The starting design is a 115-residue nanobody (VHH) that sits against a largely helical patch of the energy transducer TonB from Capnocytophaga. All structures and outcomes here are predictions, with no binding measurements behind them.

Target: MKKLLLILLFAITYYNTYSQTDTLFYANVEEKPRFVECKEVAKTQEIQCFKEQMDKIVREYIKSITSQGTCGFIQGRVNVSFCINPDGTTKVLQMKSTDKDWEAVTQSIIESLPPFIPAKQNGKPVVVKMLWPIRFELF

Starting nanobody: QVQLQESGGGLVQPGGSLRLSCAASGSRFIFLDLGWYRQPPGKQREWVATINVGGKTDYADSVKGRFAISRDNAKNTVYLQMNDLKPEDTAVYYCNAKRSDEESWGQGTQVTVSS

Backbone model:
């Protein structure tokens, strides 16, 4: 009786956890997503590696704009919420900014990111949600 | 509210080349997705090429390898280099600009490929 009840409790807990459609957040996932460039870094360095790669990508995007002719001073800020899918692709969920043009640029950057090594939960690739501040700067 | 003006069209022999230009008036050119479309005689307007804000290009299959789209953000200008022109490239060519929910078209420039 007690062993059967424990098996049922595990099954109910497992079923409820697996059938939940709640968003998994970066902080809560067992194995966090990584840029390929960050594959081999220590776990204690993985968020710093993520930040460095994102900053590099944004700088290279600004450089690509200015290499097509100088347009003067660049400054913009966007807070973006996006997901990283099990296939490593990304999708923008929400953006907050005062400038719709920088929001369009942010969407292009995020949805064109190189495929990630996806997050995993219980050994399976899962969707994970992130919130990230992006700054566009050139002086 | 961007205003677009095409130039560079004309008559050319098969196998020849032309460079189309499209000058944009107004501000915020760096935020435009730019494109070229064409309308052959008696046919609907069709897409030719696109260049986005970041400089990524895309082309219709019929022009890949022969046409090249580019932009100069300092001059507020988008270009279409057309090489190895064929009679089926004969059309009115239109410049297109998209920004957020705004879309603008030029008035067009005639390209005629004929012996």
């Amino acid at each position: 009786m007690k062993k059967l009840l424990l098996i049922l409790l595990f099954a109910i807990t497992y079923y409820n956890t697996y059938s939940q459609t709640d968003t998994l957040f970066y902080a809560n996932v067992e194995e966090k997503p990584r840029f390929v460039e960050c594959k081999e870094v220590a776990k204690t360095q993985e968020i710093q590696c993520f930040k460095e790669q994102m900053d590099k990508i944004v700088r290279e995007y600004i450089k690509s704009i200015t290499s097509q002719g100088t347009c003067g001073f660049i400054q913009g800020r966007v807070n973006v919420s996006f997901c990283i899918n099990p296939d490593g692709t990304t999708k923008v969920l929400q953006m907050k900014s005062t400038d719709k043009d920088w929001e369009a640029v942010t969407q292009s950057i995020i949805e064109s990111l190189p495929p990630f090594i996806p997050a995993k939960q219980n050994g399976k690739p899962v969707v994970v949600k992130m919130l990230w501040p992006i700054r566009f700067e050139l002086f | 509210q961007v205003q677009l003006q095409e130039s560079g069209g004309g008559l050319v022999q098969p196998g020849g080349s032309l460079r189309l230009s499209c000058a944009a008036s107004g501000s915020r050119f760096i935020f435009l997705d730019l494109g070229w479309y064409r309308q052959p005689p008696g046919k609907q307007r069709e897409w030719v090429a696109t260049i986005n804000v970041g400089g990524k290009t895309d082309y219709a299959d019929s022009v890949k390898g022969r046409f090249a789209i580019s932009r100069d953000n300092a001059k507020n200008t988008v270009y279409l280099q057309m090489n190895d022109l064929k009679p089926e490239d004969t059309a009115v060519y239109y410049c297109n600009a998209k920004r957020s929910d705004e879309e603008s078209w030029g008035q067009g420039t005639q390209v005629t490929v004929s012996s």

Numbering runs sequentially along each chain, without an antibody scheme. The nanobody's CDR1 and CDR3 meet the target around acidic D99 and D101 and nonpolar W102 and V105. CDR1 also reaches target I65 and C71, while CDR2 and the framework lie along the target's Y61 to G69 stretch. Substitutions are always in the nanobody, and each variant is compared with the working design, the best so far.

## Variant 1: F31M

Problem: F31 in CDR1 rests against target D101, W102 and V105. Can flexible methionine take its place?

Solution: F31M is predicted to be strongly deleterious, leaving no reliable binding mode. This arrangement may depend on the flat ring's fit.

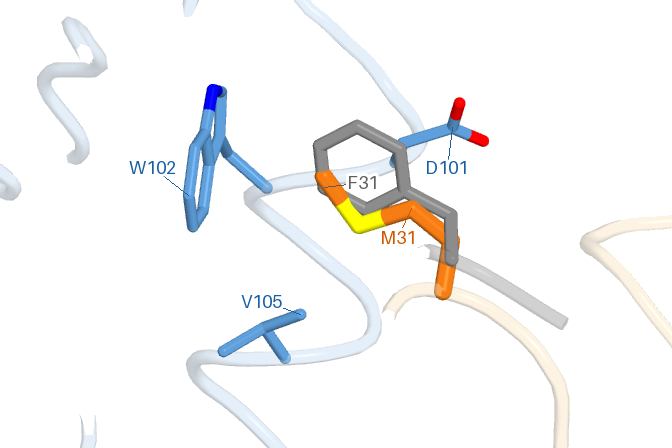
F31M beside target D101, W102 and V105, with the old side chain gray, the new one orange and target residues blue. Throughout, dashed lines are the polar contacts of just the one model drawn; the text follows the consensus of the predictions, so the two can differ.

## Variant 2: R28Y/I30L/F31L

Problem: In CDR1, R28 forms salt bridges with target D99 and D101, I30 touches I65 and C71, and F31 meets the W102 patch. What happens when all three change?

Solution: The predicted effect is severely deleterious, and placement becomes uncertain. Charge and shape change together, so no single substitution can be blamed.

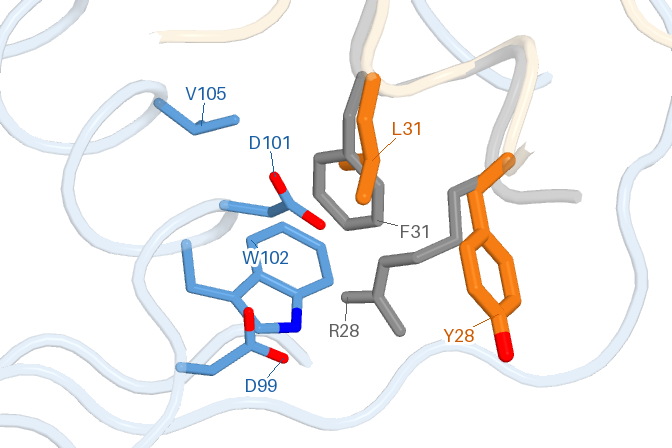
R28Y and F31L, laid onto the earlier pose, with target D99, D101, W102 and V105.

## Variant 3: F31L/G54L/R99T

Problem: Besides F31, this changes CDR2's G54, whose backbone hydrogen-bonds to target Y61 and S64, and CDR3's R99, which pairs with target D101. How does the trio fare?

Solution: It is predicted to be highly deleterious, with no dependable docking. Losing both a ring and a salt bridge could explain this.

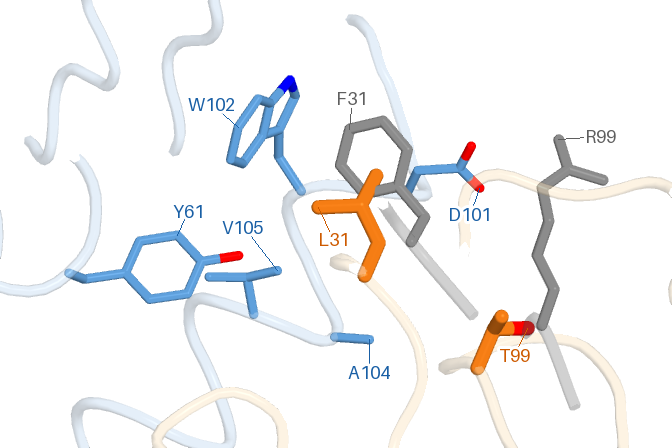
F31L and R99T near target Y61, D101, W102 and V105.

## Variant 4: F31L/V53L/S100R

Problem: F31 lies against target W102, CDR2's V53 against target I65, and CDR3's S100 hydrogen-bonds to target D101. Do two leucines and an arginine suit these sites?

Solution: The combination is predicted to be strongly deleterious, and no clear complex emerges. Extra positive charge near the acidic patch apparently cannot rescue it.

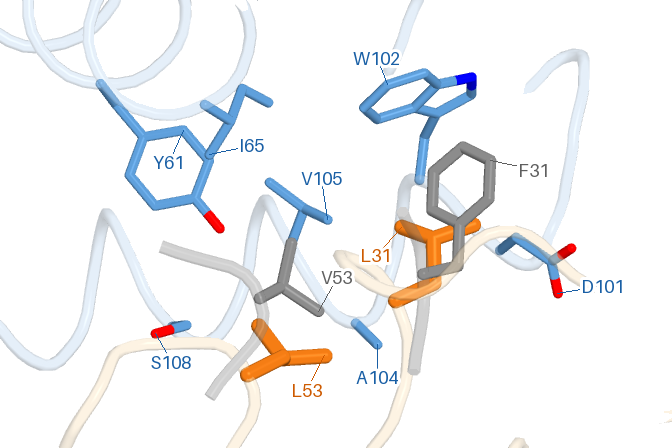
F31L and V53L near target I65, D101, W102 and V105.

## Variant 5: F31A

Problem: What if F31, with its ring against target D101, W102 and V105, shrinks to alanine?

Solution: In this background, the substitution is predicted to be very deleterious. The nanobody has no settled position, perhaps because nothing makes up for the lost packing.

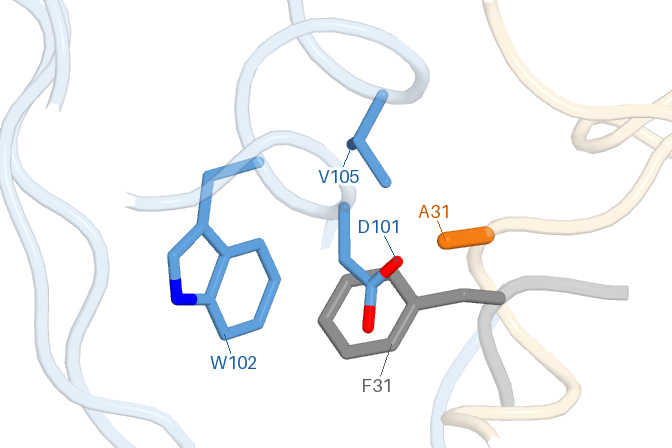
F31A beside target D101, W102 and V105.

## Variant 6: R99H

Problem: R99 leans on target D101 and forms a salt bridge with it. Can histidine do that job?

Solution: A large deleterious effect is predicted, with the docking left in doubt. Histidine is shorter and mostly uncharged at neutral pH, so it probably cannot sustain the pairing.

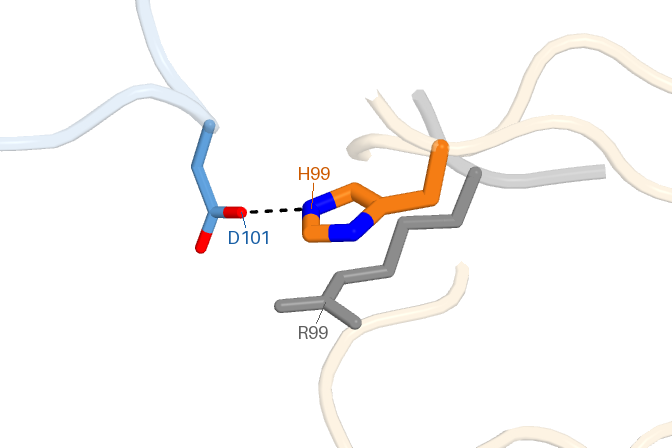
R99H beside target D101.

## Variant 7: F31Y

Problem: Tyrosine adds only a hydroxyl to F31. How does that sit among its target neighbours D101, W102 and V105?

Solution: F31Y is predicted to be strongly deleterious and yields no trustworthy complex. The hydroxyl may crowd the site or be buried without a partner.

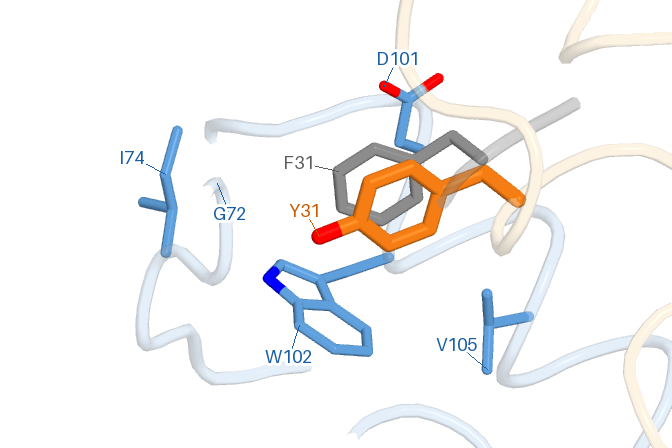
F31Y among target G72, I74, D101, W102 and V105.

## Variant 8: I30M/F31V/S100N

Problem: I30 touches target I65 and C71, F31 the W102 patch, and S100 target D101. What comes of changing their shapes while broadly keeping their polarity?

Solution: The result is predicted to be severely deleterious, without a convincing placement. Losing F31 may suffice to explain it, so this says little about the other positions.

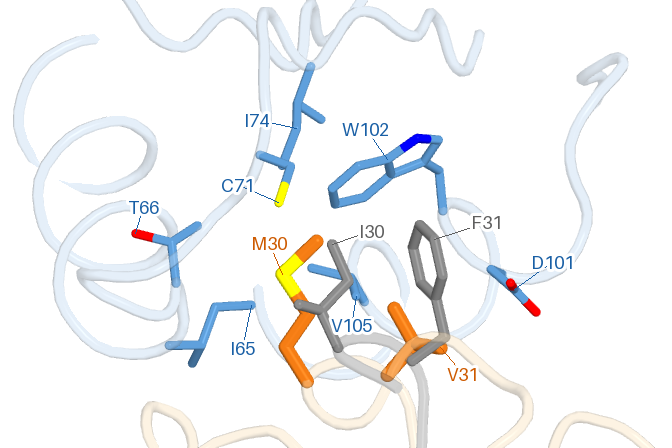
I30M and F31V near target I65, C71, W102 and V105.

## Variant 9: R28P/F31M/G54S

Problem: R28 pairs with target D99 and D101, F31 meets W102, and G54's backbone bonds to Y61 and S64. How do proline, methionine and serine compare?

Solution: They are predicted to be highly deleterious together, leaving the binding mode unresolved. F31M does this alone, so the other contributions are unknown.

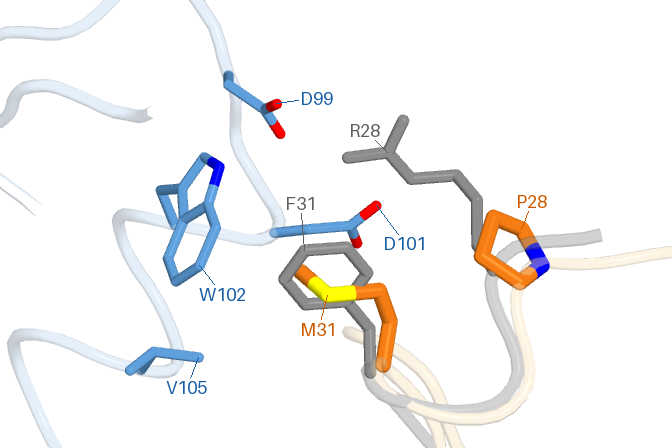
R28P and F31M, laid onto the earlier pose, with target D99, D101, W102 and V105.

## Variant 10: G54Y

Problem: G54 reaches target Y61 and S64 through its backbone. What does a large aromatic side chain do here?

Solution: G54Y is predicted to be neutral and is not kept. The tyrosine nestles against target I57, Y61, S108, I109 and S112, while nanobody V53 gains target V105 and A74 gains Q68. However, nanobody I30 loses target C71, and N73 loses its hydrogen bond to the I65 backbone. Gains and losses plausibly cancel.

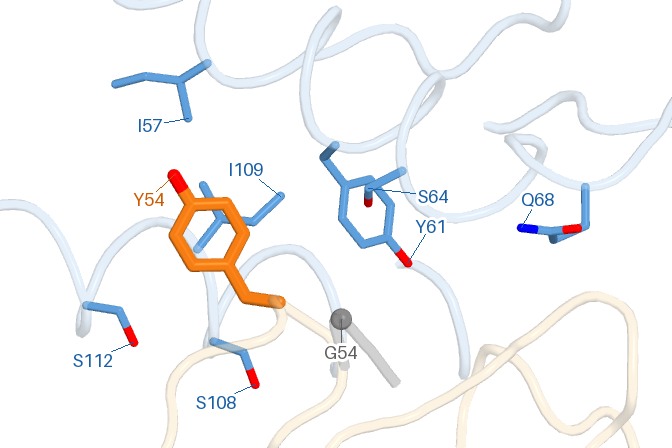
G54Y among target I57, Y61, S108, I109 and S112.

## Variant 11: R28L

Problem: R28 forms salt bridges with target D99 and D101. Can nonpolar leucine serve instead?

Solution: The prediction is strongly deleterious, with no well-defined docking. Leucine presumably offers the two carboxylates nothing to replace the positive charge.

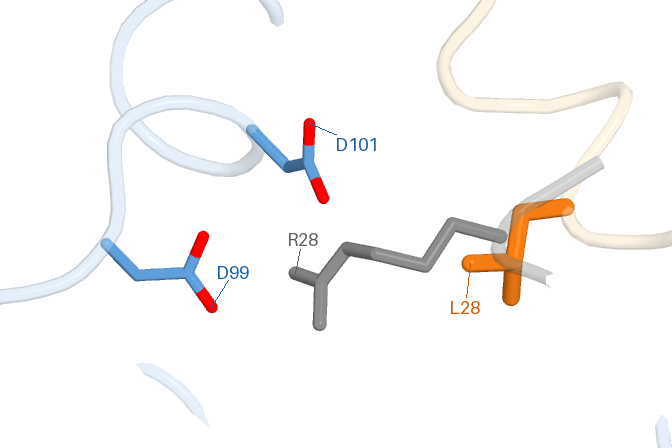
R28L beside target D99 and D101.

## Variant 12: R99T

Problem: R99 offers target D101 both packing and charge. Is a small hydroxyl-bearing side chain enough?

Solution: R99T is predicted to be very deleterious, and the complex becomes uncertain. As with histidine, the likely cause is lost reach and charge.

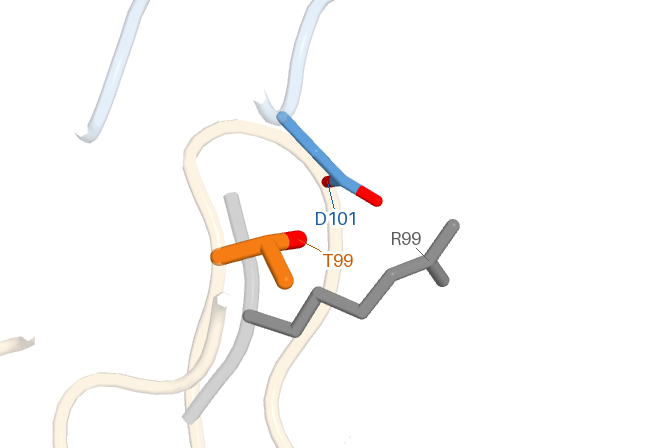
R99T beside target D101.

## Variant 13: S100G

Problem: S100 hydrogen-bonds to target D101. What follows from removing its side chain?

Solution: S100G is predicted to be beneficial and becomes the working design. The glycine makes no lasting target contact, so contacts do not explain the gain. Its backbone freedom may help CDR3 settle.

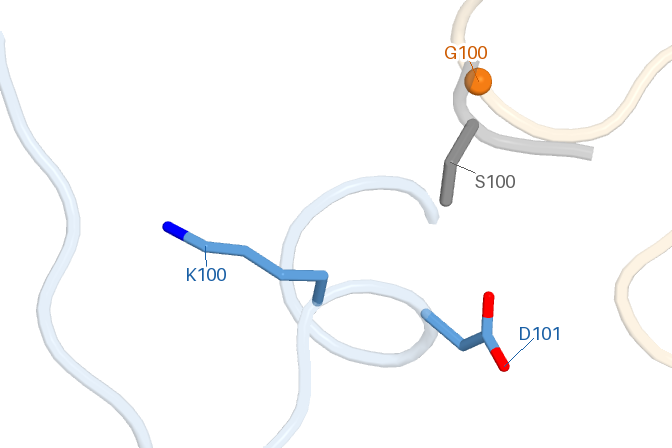
S100G near target K100 and D101.

## Variant 14: R28S

Problem: With S100G in place, R28 rests on target D101 and pairs with both D99 and D101. Can small, polar serine substitute?

Solution: The change is predicted to be deleterious. Serine has no persistent partner and the nanobody shifts: V53, G54 and R71 lose their contacts with target I65, S64 and Q68, respectively. The arginine seems to steady distant parts of the interface.

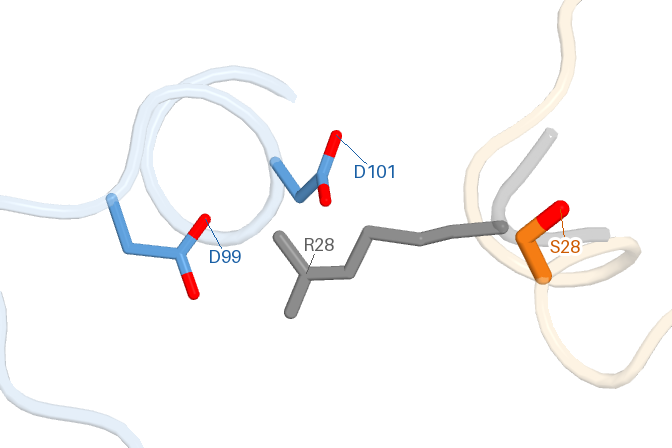
R28S beside target D99 and D101.

## Variant 15: R28F

Problem: R28 both packs and pairs with the target's D99/D101 patch. What does phenylalanine, bulky but uncharged, do there?

Solution: It is predicted to be severely deleterious, with no credible placement. Bulk apparently cannot replace charge, and nonpolar groups seem to suit these aspartates even less than serine.

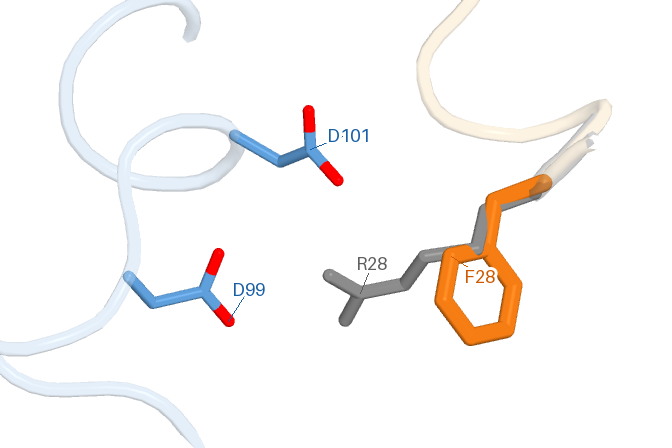
R28F, laid onto the earlier pose, with target D99 and D101.

## Variant 16: I51Q

Problem: I51 in CDR2 only grazes target Q68. What does polar glutamine change?

Solution: I51Q is predicted to be beneficial and joins S100G in the working design. The glutamine has no regular target contact, but its neighbours change partners. Nanobody N52 hydrogen-bonds to target S108, while V53 meets A104 and bonds through its backbone to Y61. Nanobody V53, G54 and R71 give up target I65, S64 and Q68, respectively. The benefit is probably indirect, through a reseating of CDR2.

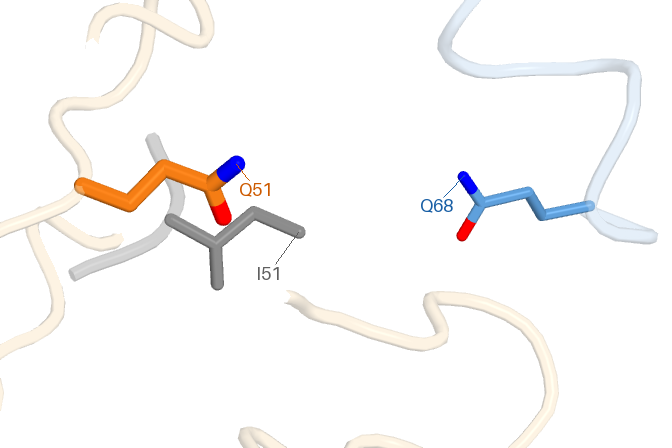
I51Q near target Q68.

## Variant 17: F31A/Q51K/G55A

Problem: F31 still lies against target D101, W102 and V105, while CDR2's Q51 and G55 have no consistent partners. What happens when they change together?

Solution: This combination is predicted to be beneficial and becomes the working design. A31 retains only target D101, K51 brushes Q68, and A55 brushes S64 and Q68. The nanobody shifts, its D33 hydrogen-bonding to target S108 and its V53 settling against Y61 and S108. The N52 and V53 contacts gained in variant 16 are lost.

F31A was strongly deleterious alone in the starting design, so the new seating may make the ring dispensable. None of the three substitutions can be credited separately.

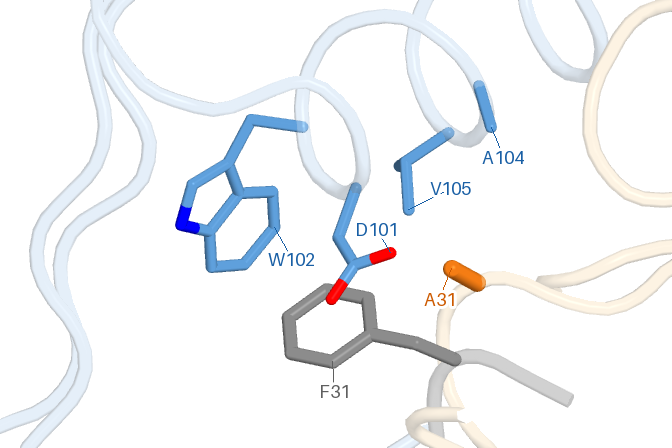
F31A beside target D101, W102, A104 and V105.

## What this target wants

The best design overall carries F31A/I51K/G55A/S100G. It is predicted to be far better than the start, with a confidently modelled interface.

Final nanobody: QVQLQESGGGLVQPGGSLRLSCAASGSRFIALDLGWYRQPPGKQREWVATKNVGAKTDYADSVKGRFAISRDNAKNTVYLQMNDLKPEDTAVYYCNAKRGDEESWGQGTQVTVSS

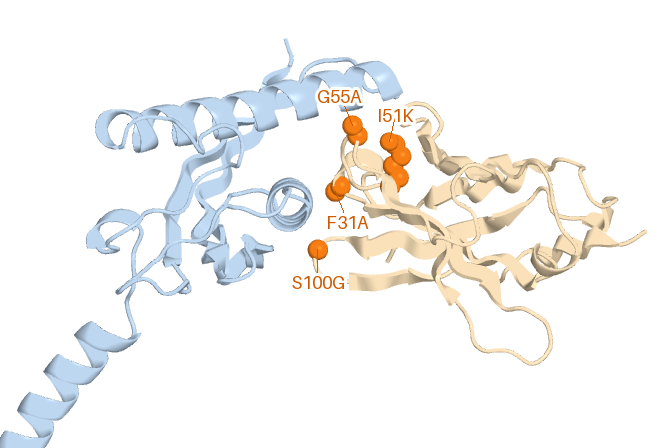
The final complex, with the target pale blue, the nanobody pale orange and side chains that differ from the start as orange spheres.

The predictions favor long, positive side chains facing the target's acidic patch. In the final model, nanobody R28 pairs with target D99 and nanobody R99 with target D101. Every replacement tried for either arginine is predicted to be deleterious, so avoid short or uncharged residues there.

Nonpolar packing comes from nanobody I30 against target W102, and V53 against target Y61, V105 and S108. Polar groups surround it: nanobody D33, N52 and D101 hydrogen-bond to target S108, S112 and Q107, respectively, and nanobody K56 rests on target S112. The nanobody's G54 backbone and framework R71, N73 and A74 hold the target's Q68 to T70 stretch. Most of these roles are read from the model, without a single substitution to test them.

Position 31 depends on context. The predictions favor phenylalanine in the starting arrangement, and accept alanine only alongside the other final substitutions. They also favor glycine at nanobody position 100 and a polar residue at 51, though neither grips the target. Avoid judging by added contacts alone, since the tyrosine at 54 packs extensively for no predicted gain.